# Nanobody replacements at an interface with 3-methylmercaptopropionyl-CoA ligase

Target, 3-methylmercaptopropionyl-CoA ligase (possibly a single domain): MINASGFKVWPREVEECLYEHPAVREAAVVGAPDPYRGETVLAYVSCKPGAQVDEAALTAHCRAALAVYKCPRHIHIVDELPKTATGKIQRHALRNALRTGPNT

Starting nanobody, numbered sequentially like the target: QVQLVETGGGLVQAGGSLRLSCATSGFPARDRGMGWYRQAPGKERELVASILRSGVTSYADSVKGRFTISRDNAKNTISLEMNSLKPDDTAVYYCNIAMRSRGEPDNWGQGTQVTVSS

All structures and binding effects below came from computational prediction, not from laboratory measurement.

## CDR contacts around target Y19 to P22

In the first design, L52->D in CDR2 with R100->F in CDR3 amounted to a large predicted downgrade from the starting nanobody. Binder L52 had packed against target H21 and H61, whereas R100 had only grazed target Y19. The variant could not be placed reliably. A charge may have suited the leucine's site poorly, but the two replacements were not separated.

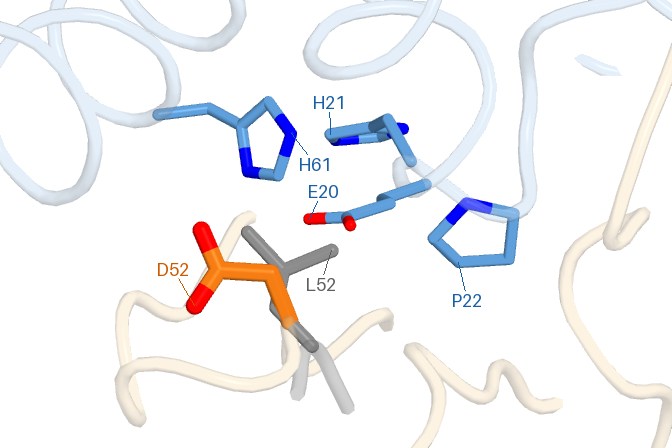
L52->D near target E20, H21, P22 and H61, with the old side chain gray, the new one orange and target residues blue. Only one of the repeated predictions is pictured each time, with dashes for its possible hydrogen bonds; a bond that most other predictions lack is treated as absent in the text.

The next change was A98->Y in CDR3, and the predicted hold on the target was far looser. The small alanine had rested against target E20 and P22. No dependable binding mode emerged with tyrosine, suggesting too little room for its ring.

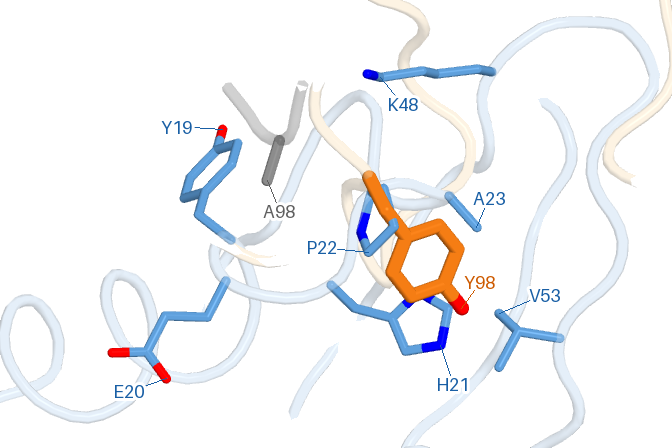
A98->Y laid onto the earlier design's pose, near target Y19 to A23 and K48.

Engineered into the current lead, still the starting sequence, R53->K in CDR2 preserved predicted binding. Arginine had formed a salt bridge with target E20, whereas lysine simply packed against it. That particular bridge appeared dispensable, although both side chains were positive. The lead kept R53.

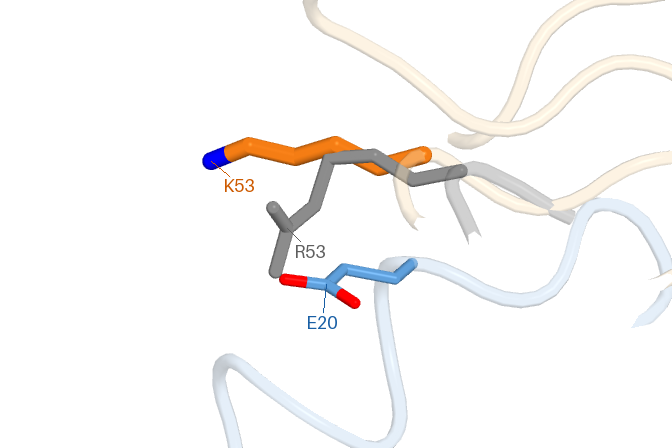
R53->K beside target E20.

G33->Y in CDR1 with S101->N in CDR3 was a large downgrade in modelled binding, leaving no reliable pose. Binder G33 had made a backbone-to-backbone hydrogen bond with target E20, and S101 had scarcely reached target Y19. A ring could have obstructed that close backbone approach, though its effect was not isolated.

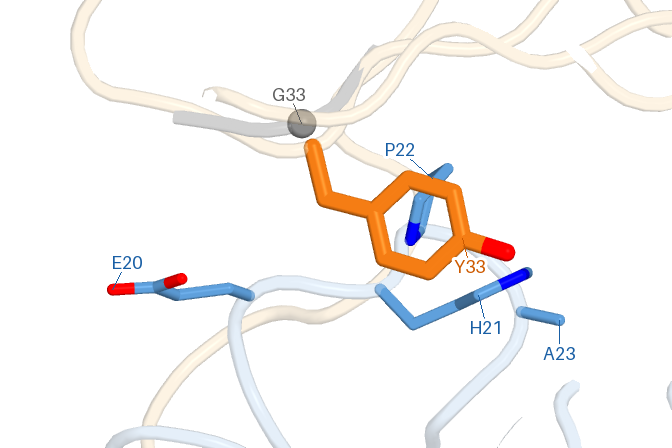
G33->Y laid onto the earlier design's pose, near target E20 to A23.

With R102->E in CDR3, the predicted hold was neither tighter nor looser. Glutamate kept the backbone hydrogen bond to target Y19 and the packing on I89. It gave up arginine's contacts with target E26 and G87 but formed a salt bridge with R91, perhaps an even exchange. It was not carried forward.

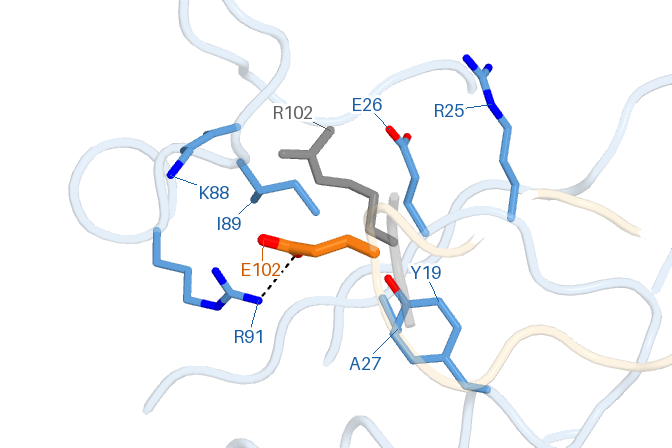
R102->E among target Y19, E26, I89 and R91.

Introduced into the current lead, A98->N tightened predicted binding. Where alanine had only packed on target E20 and P22, asparagine hydrogen-bonded to the backbone of Y19, H21 and V24. Its compact amide, both donor and acceptor, seemed well matched to this exposed main chain. Binder S54 also gained a hydrogen bond to target H61, while binder N96 and I97 lost theirs to K48. This design became the lead.

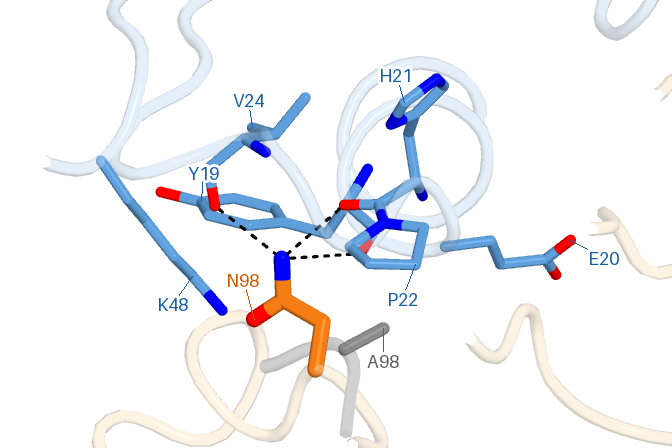
A98->N near target Y19 to P22, V24 and K48.

S101->G was a neutral replacement for predicted binding. In the current lead, this serine packed on target Y19 and hydrogen-bonded through its backbone to target R12. Glycine only brushed Y19, so those contacts probably contributed little. S101 stayed.

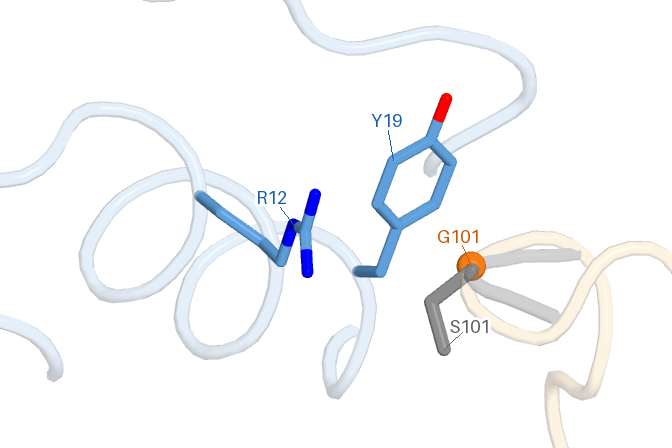
S101->G near target R12 and Y19.

## CDR2 facing target H21, A57 and H61

Under S58->A, the predicted hold became looser. Serine had only skimmed target H21 and A57, and alanine made no lasting contact. Binder S54 also lost its contacts with target H61, and binder V56 those with A57. The hydroxyl may have helped to seat CDR2, since its own contacts hardly explained the decline.

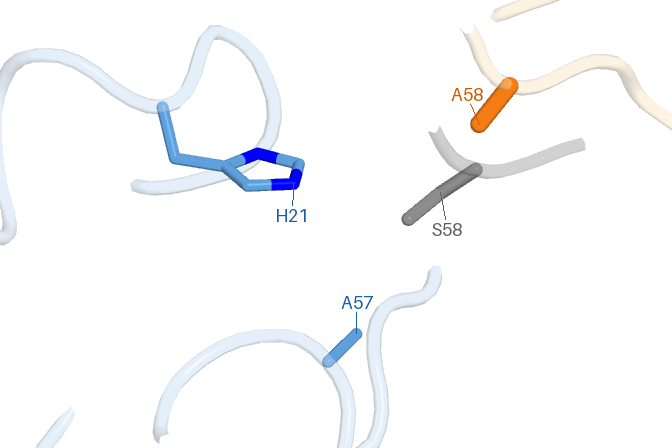
S58->A near target H21 and A57.

Placed in the current lead, L52->H greatly loosened predicted binding, and no trustworthy complex was obtained. Leucine had lain against target H21 and H61. A flat, polar imidazole presumably fitted those rings less well than the branched hydrocarbon did.

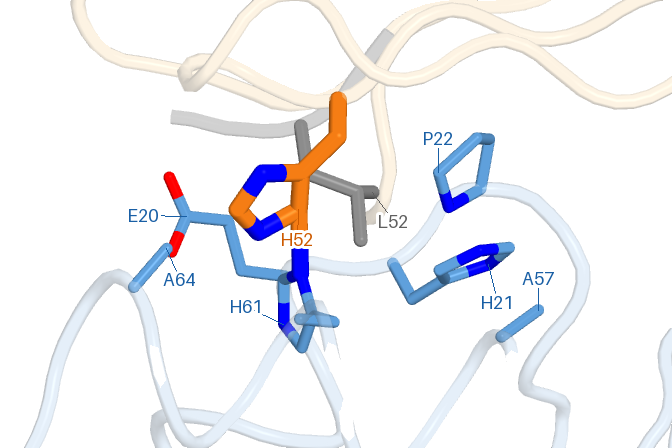
L52->H near target E20, H21, P22, A57, H61 and A64.

L52->V with S101->D was a plain downgrade in predicted binding, with no well-defined pose. The shorter valine may not have reached target H21 and H61 as leucine did. Aspartate, however, also added a charge where serine had contacted target R12 and Y19, so either replacement could have been responsible.

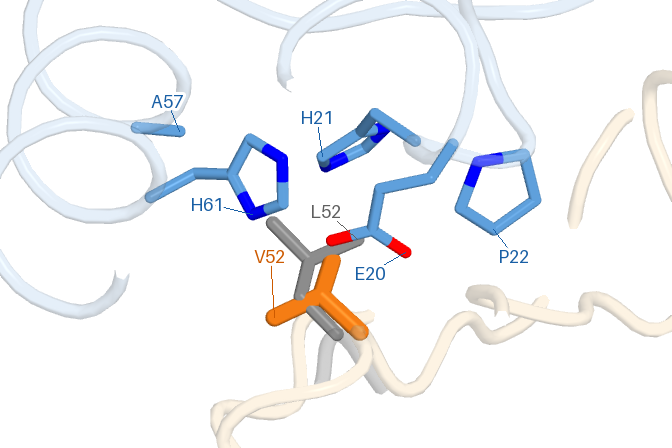
L52->V near target E20, H21, P22, A57 and H61.

## CDR3 along target Y19, E26 and K48

The change R102->Y gave a tighter predicted hold. In the current lead, R102 had moved from its starting position and only grazed target R12. Tyrosine restored the backbone hydrogen bond to target Y19 and packed against E26, K83 and I89, its broad ring plausibly covering their nonpolar portions. Binder N98 gained a hydrogen bond to target K48 and binder M99 packed on Y19, although R100 and S101 lost contacts. Y102 joined N98 in the lead.

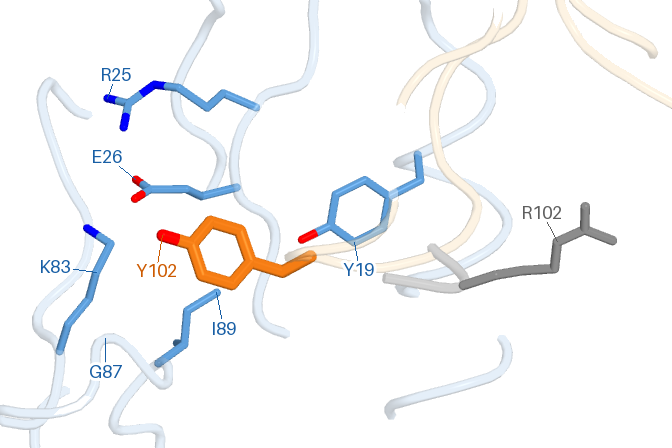
R102->Y with the old binder laid onto the new pose, near target Y19, R25, E26, K83, G87 and I89.

Built into that lead, M99->F sharply weakened predicted binding. Methionine had packed on target Y19, whereas phenylalanine found no steady partner, and the hydrogen bond from binder S54 to target H61 also disappeared. A rigid ring may have been unable to follow the path of a flexible chain.

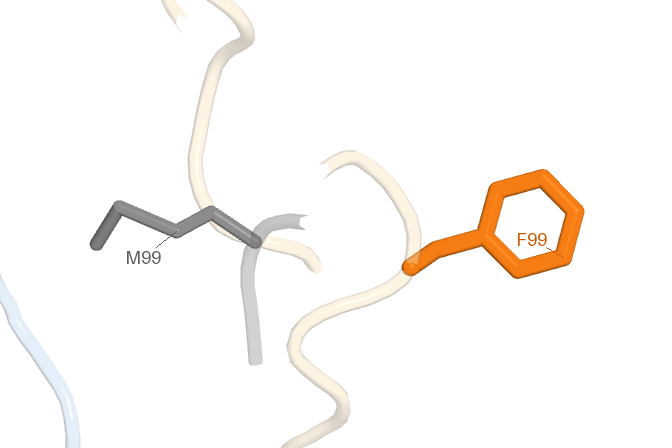
M99->F with the old binder laid onto the new pose and no target residue close enough to draw.

The reversion N98->A represented a large predicted downgrade. Alanine again packed on target E20 and P22, but could not reproduce the hydrogen bonds to K48 or to the backbone of Y19, H21 and V24. Starting contacts returned at binder G33, Y37 and N96, evidently without compensating.

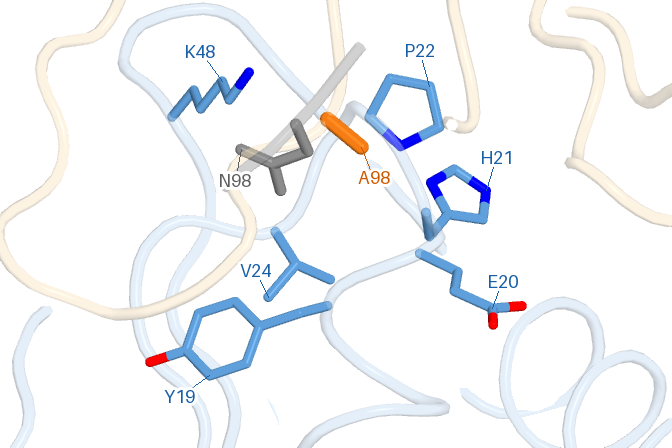
N98->A near target Y19 to P22, V24 and K48.

With N98->L, the computed hold was far looser, and the binder had no credible placement. Leucine is close to asparagine in size but its side chain cannot form hydrogen bonds. Filling the space beside target Y19 to V24 therefore seemed insufficient without a polar partner for the backbone.

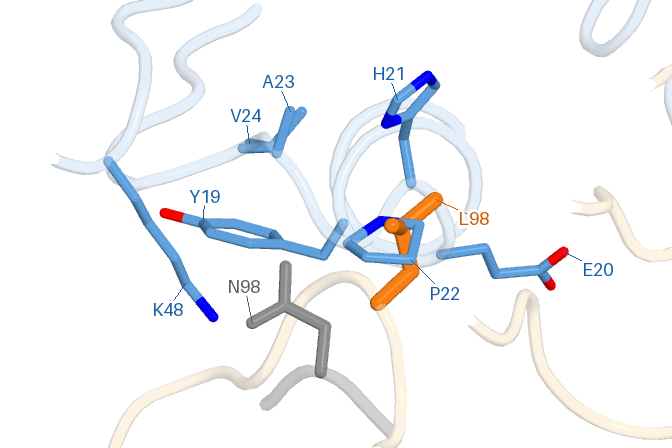
N98->L laid onto the earlier design's pose, near target Y19 to V24 and K48.

## The CDR2 face and the surrounding loops

Added to the current lead, S58->D left predicted binding about the same. Unlike the marginal serine, aspartate hydrogen-bonded to target H21 and the backbone of target D54, and packed on D54 and A57. Binder S50 also gained a bond to H21. Repulsion from the like-charged D54 may have cancelled these gains, and S58 was retained.

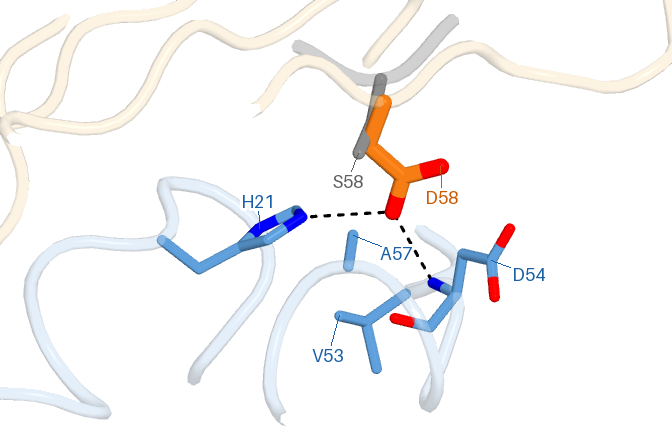
S58->D near target H21, V53, D54 and A57.

L52->M amounted to a large downgrade in predicted binding. Methionine still packed on target H21 and H61 and also reached E20, so its own contacts did not explain the result. Elsewhere, binder N98 lost its contacts with target P22 and K48, and binder V56 left A57. Leucine's exact shape may have helped to position both loops.

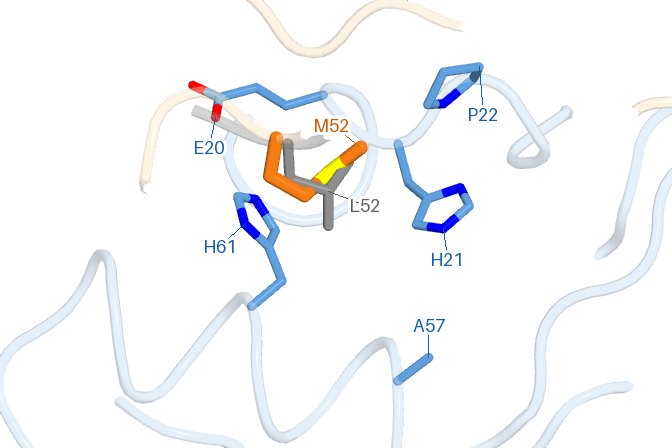
L52->M near target E20, H21, P22, A57 and H61.

The next design combined S54->Y and M99->K, and the predicted hold was tighter. Binder position 54 exchanged its hydrogen bond and packing with target H61 for packing on the helical A64 and A65, small residues over which a ring can lie. Lysine kept methionine's packing on target Y19 and added a hydrogen bond to the backbone of R25. Binder Y102 also gained a bond to the backbone of target G87. Neither replacement was tested alone, and both entered the lead.

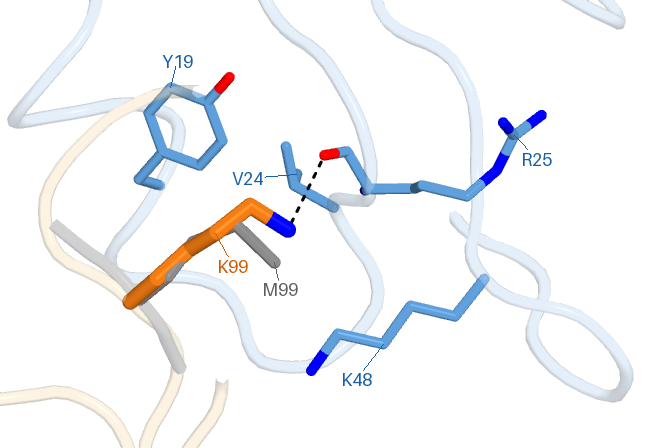
M99->K near target Y19, V24, R25 and K48.

Engineered together into the current lead, N98->A and S101->G greatly loosened predicted binding. Alanine packed on target E20, H21 and P22 in place of asparagine's hydrogen bonds, and binder K99 lost its packing on target Y19. Position 101 only brushed Y19 with either residue. The earlier single replacements pointed to N98->A as the likely cause.

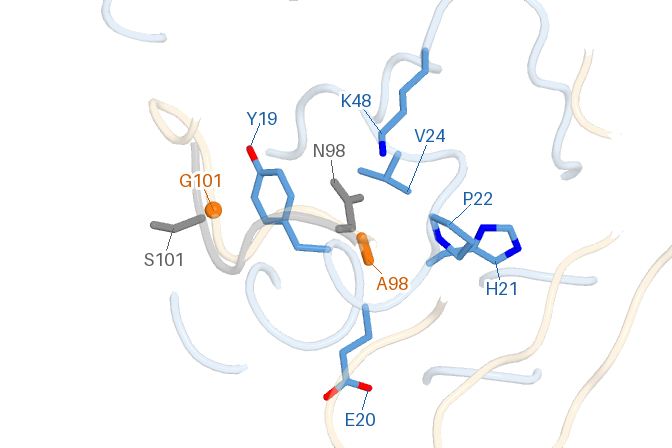
N98->A and S101->G near target Y19 to P22, V24 and K48.

A29->V in CDR1 was neutral for predicted binding. Neither side chain made sustained contact with the target, so the added bulk apparently had nothing to engage. The lead kept A29.

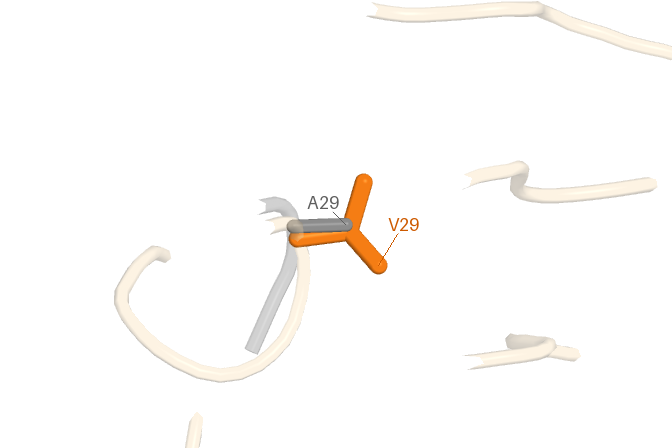
A29->V, with no target residue close enough to draw.

## The assembled interface

The best design carried S54->Y, A98->N, M99->K and R102->Y. It was predicted to bind far better than the starting nanobody, with a confidently modelled interface.

Final sequence: QVQLVETGGGLVQAGGSLRLSCATSGFPARDRGMGWYRQAPGKERELVASILRYGVTSYADSVKGRFTISRDNAKNTISLEMNSLKPDDTAVYYCNINKRSYGEPDNWGQGTQVTVSS

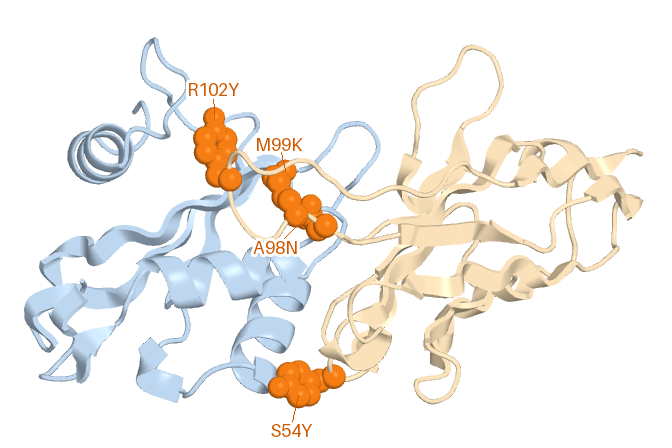
The whole final complex, with the target pale blue, the binder pale orange and side chains differing from the start as orange spheres.

The predictions favored a binder built around the target's Y19 to V24 stretch. Its backbone called for a compact hydrogen-bonding side chain at binder position 98, where asparagine outperformed alanine, leucine and tyrosine. Target H21 and H61 were best served by leucine at binder position 52, and even methionine was a poor substitute.

Around this center, the models favored tyrosine at binder position 102, against target E26, K83 and I89. Tyrosine at 54, over target A64 and A65, and a long, flexible lysine at 99, along target Y19 and R25, were favored as a pair. Binder Y37 and L47 supplied framework contacts with target P22, A23, G50 and A51, while N96 and D106 engaged target K48, although none of these binder positions was varied. Either arginine or lysine served at binder position 53, opposite target E20.

The predictions argued against replacing binder L52 or N98, placing phenylalanine at 99 or reducing S58 to alanine, and more tentatively against bulk at G33. Additional polar contacts brought no predicted benefit when they placed a negative charge beside target D54.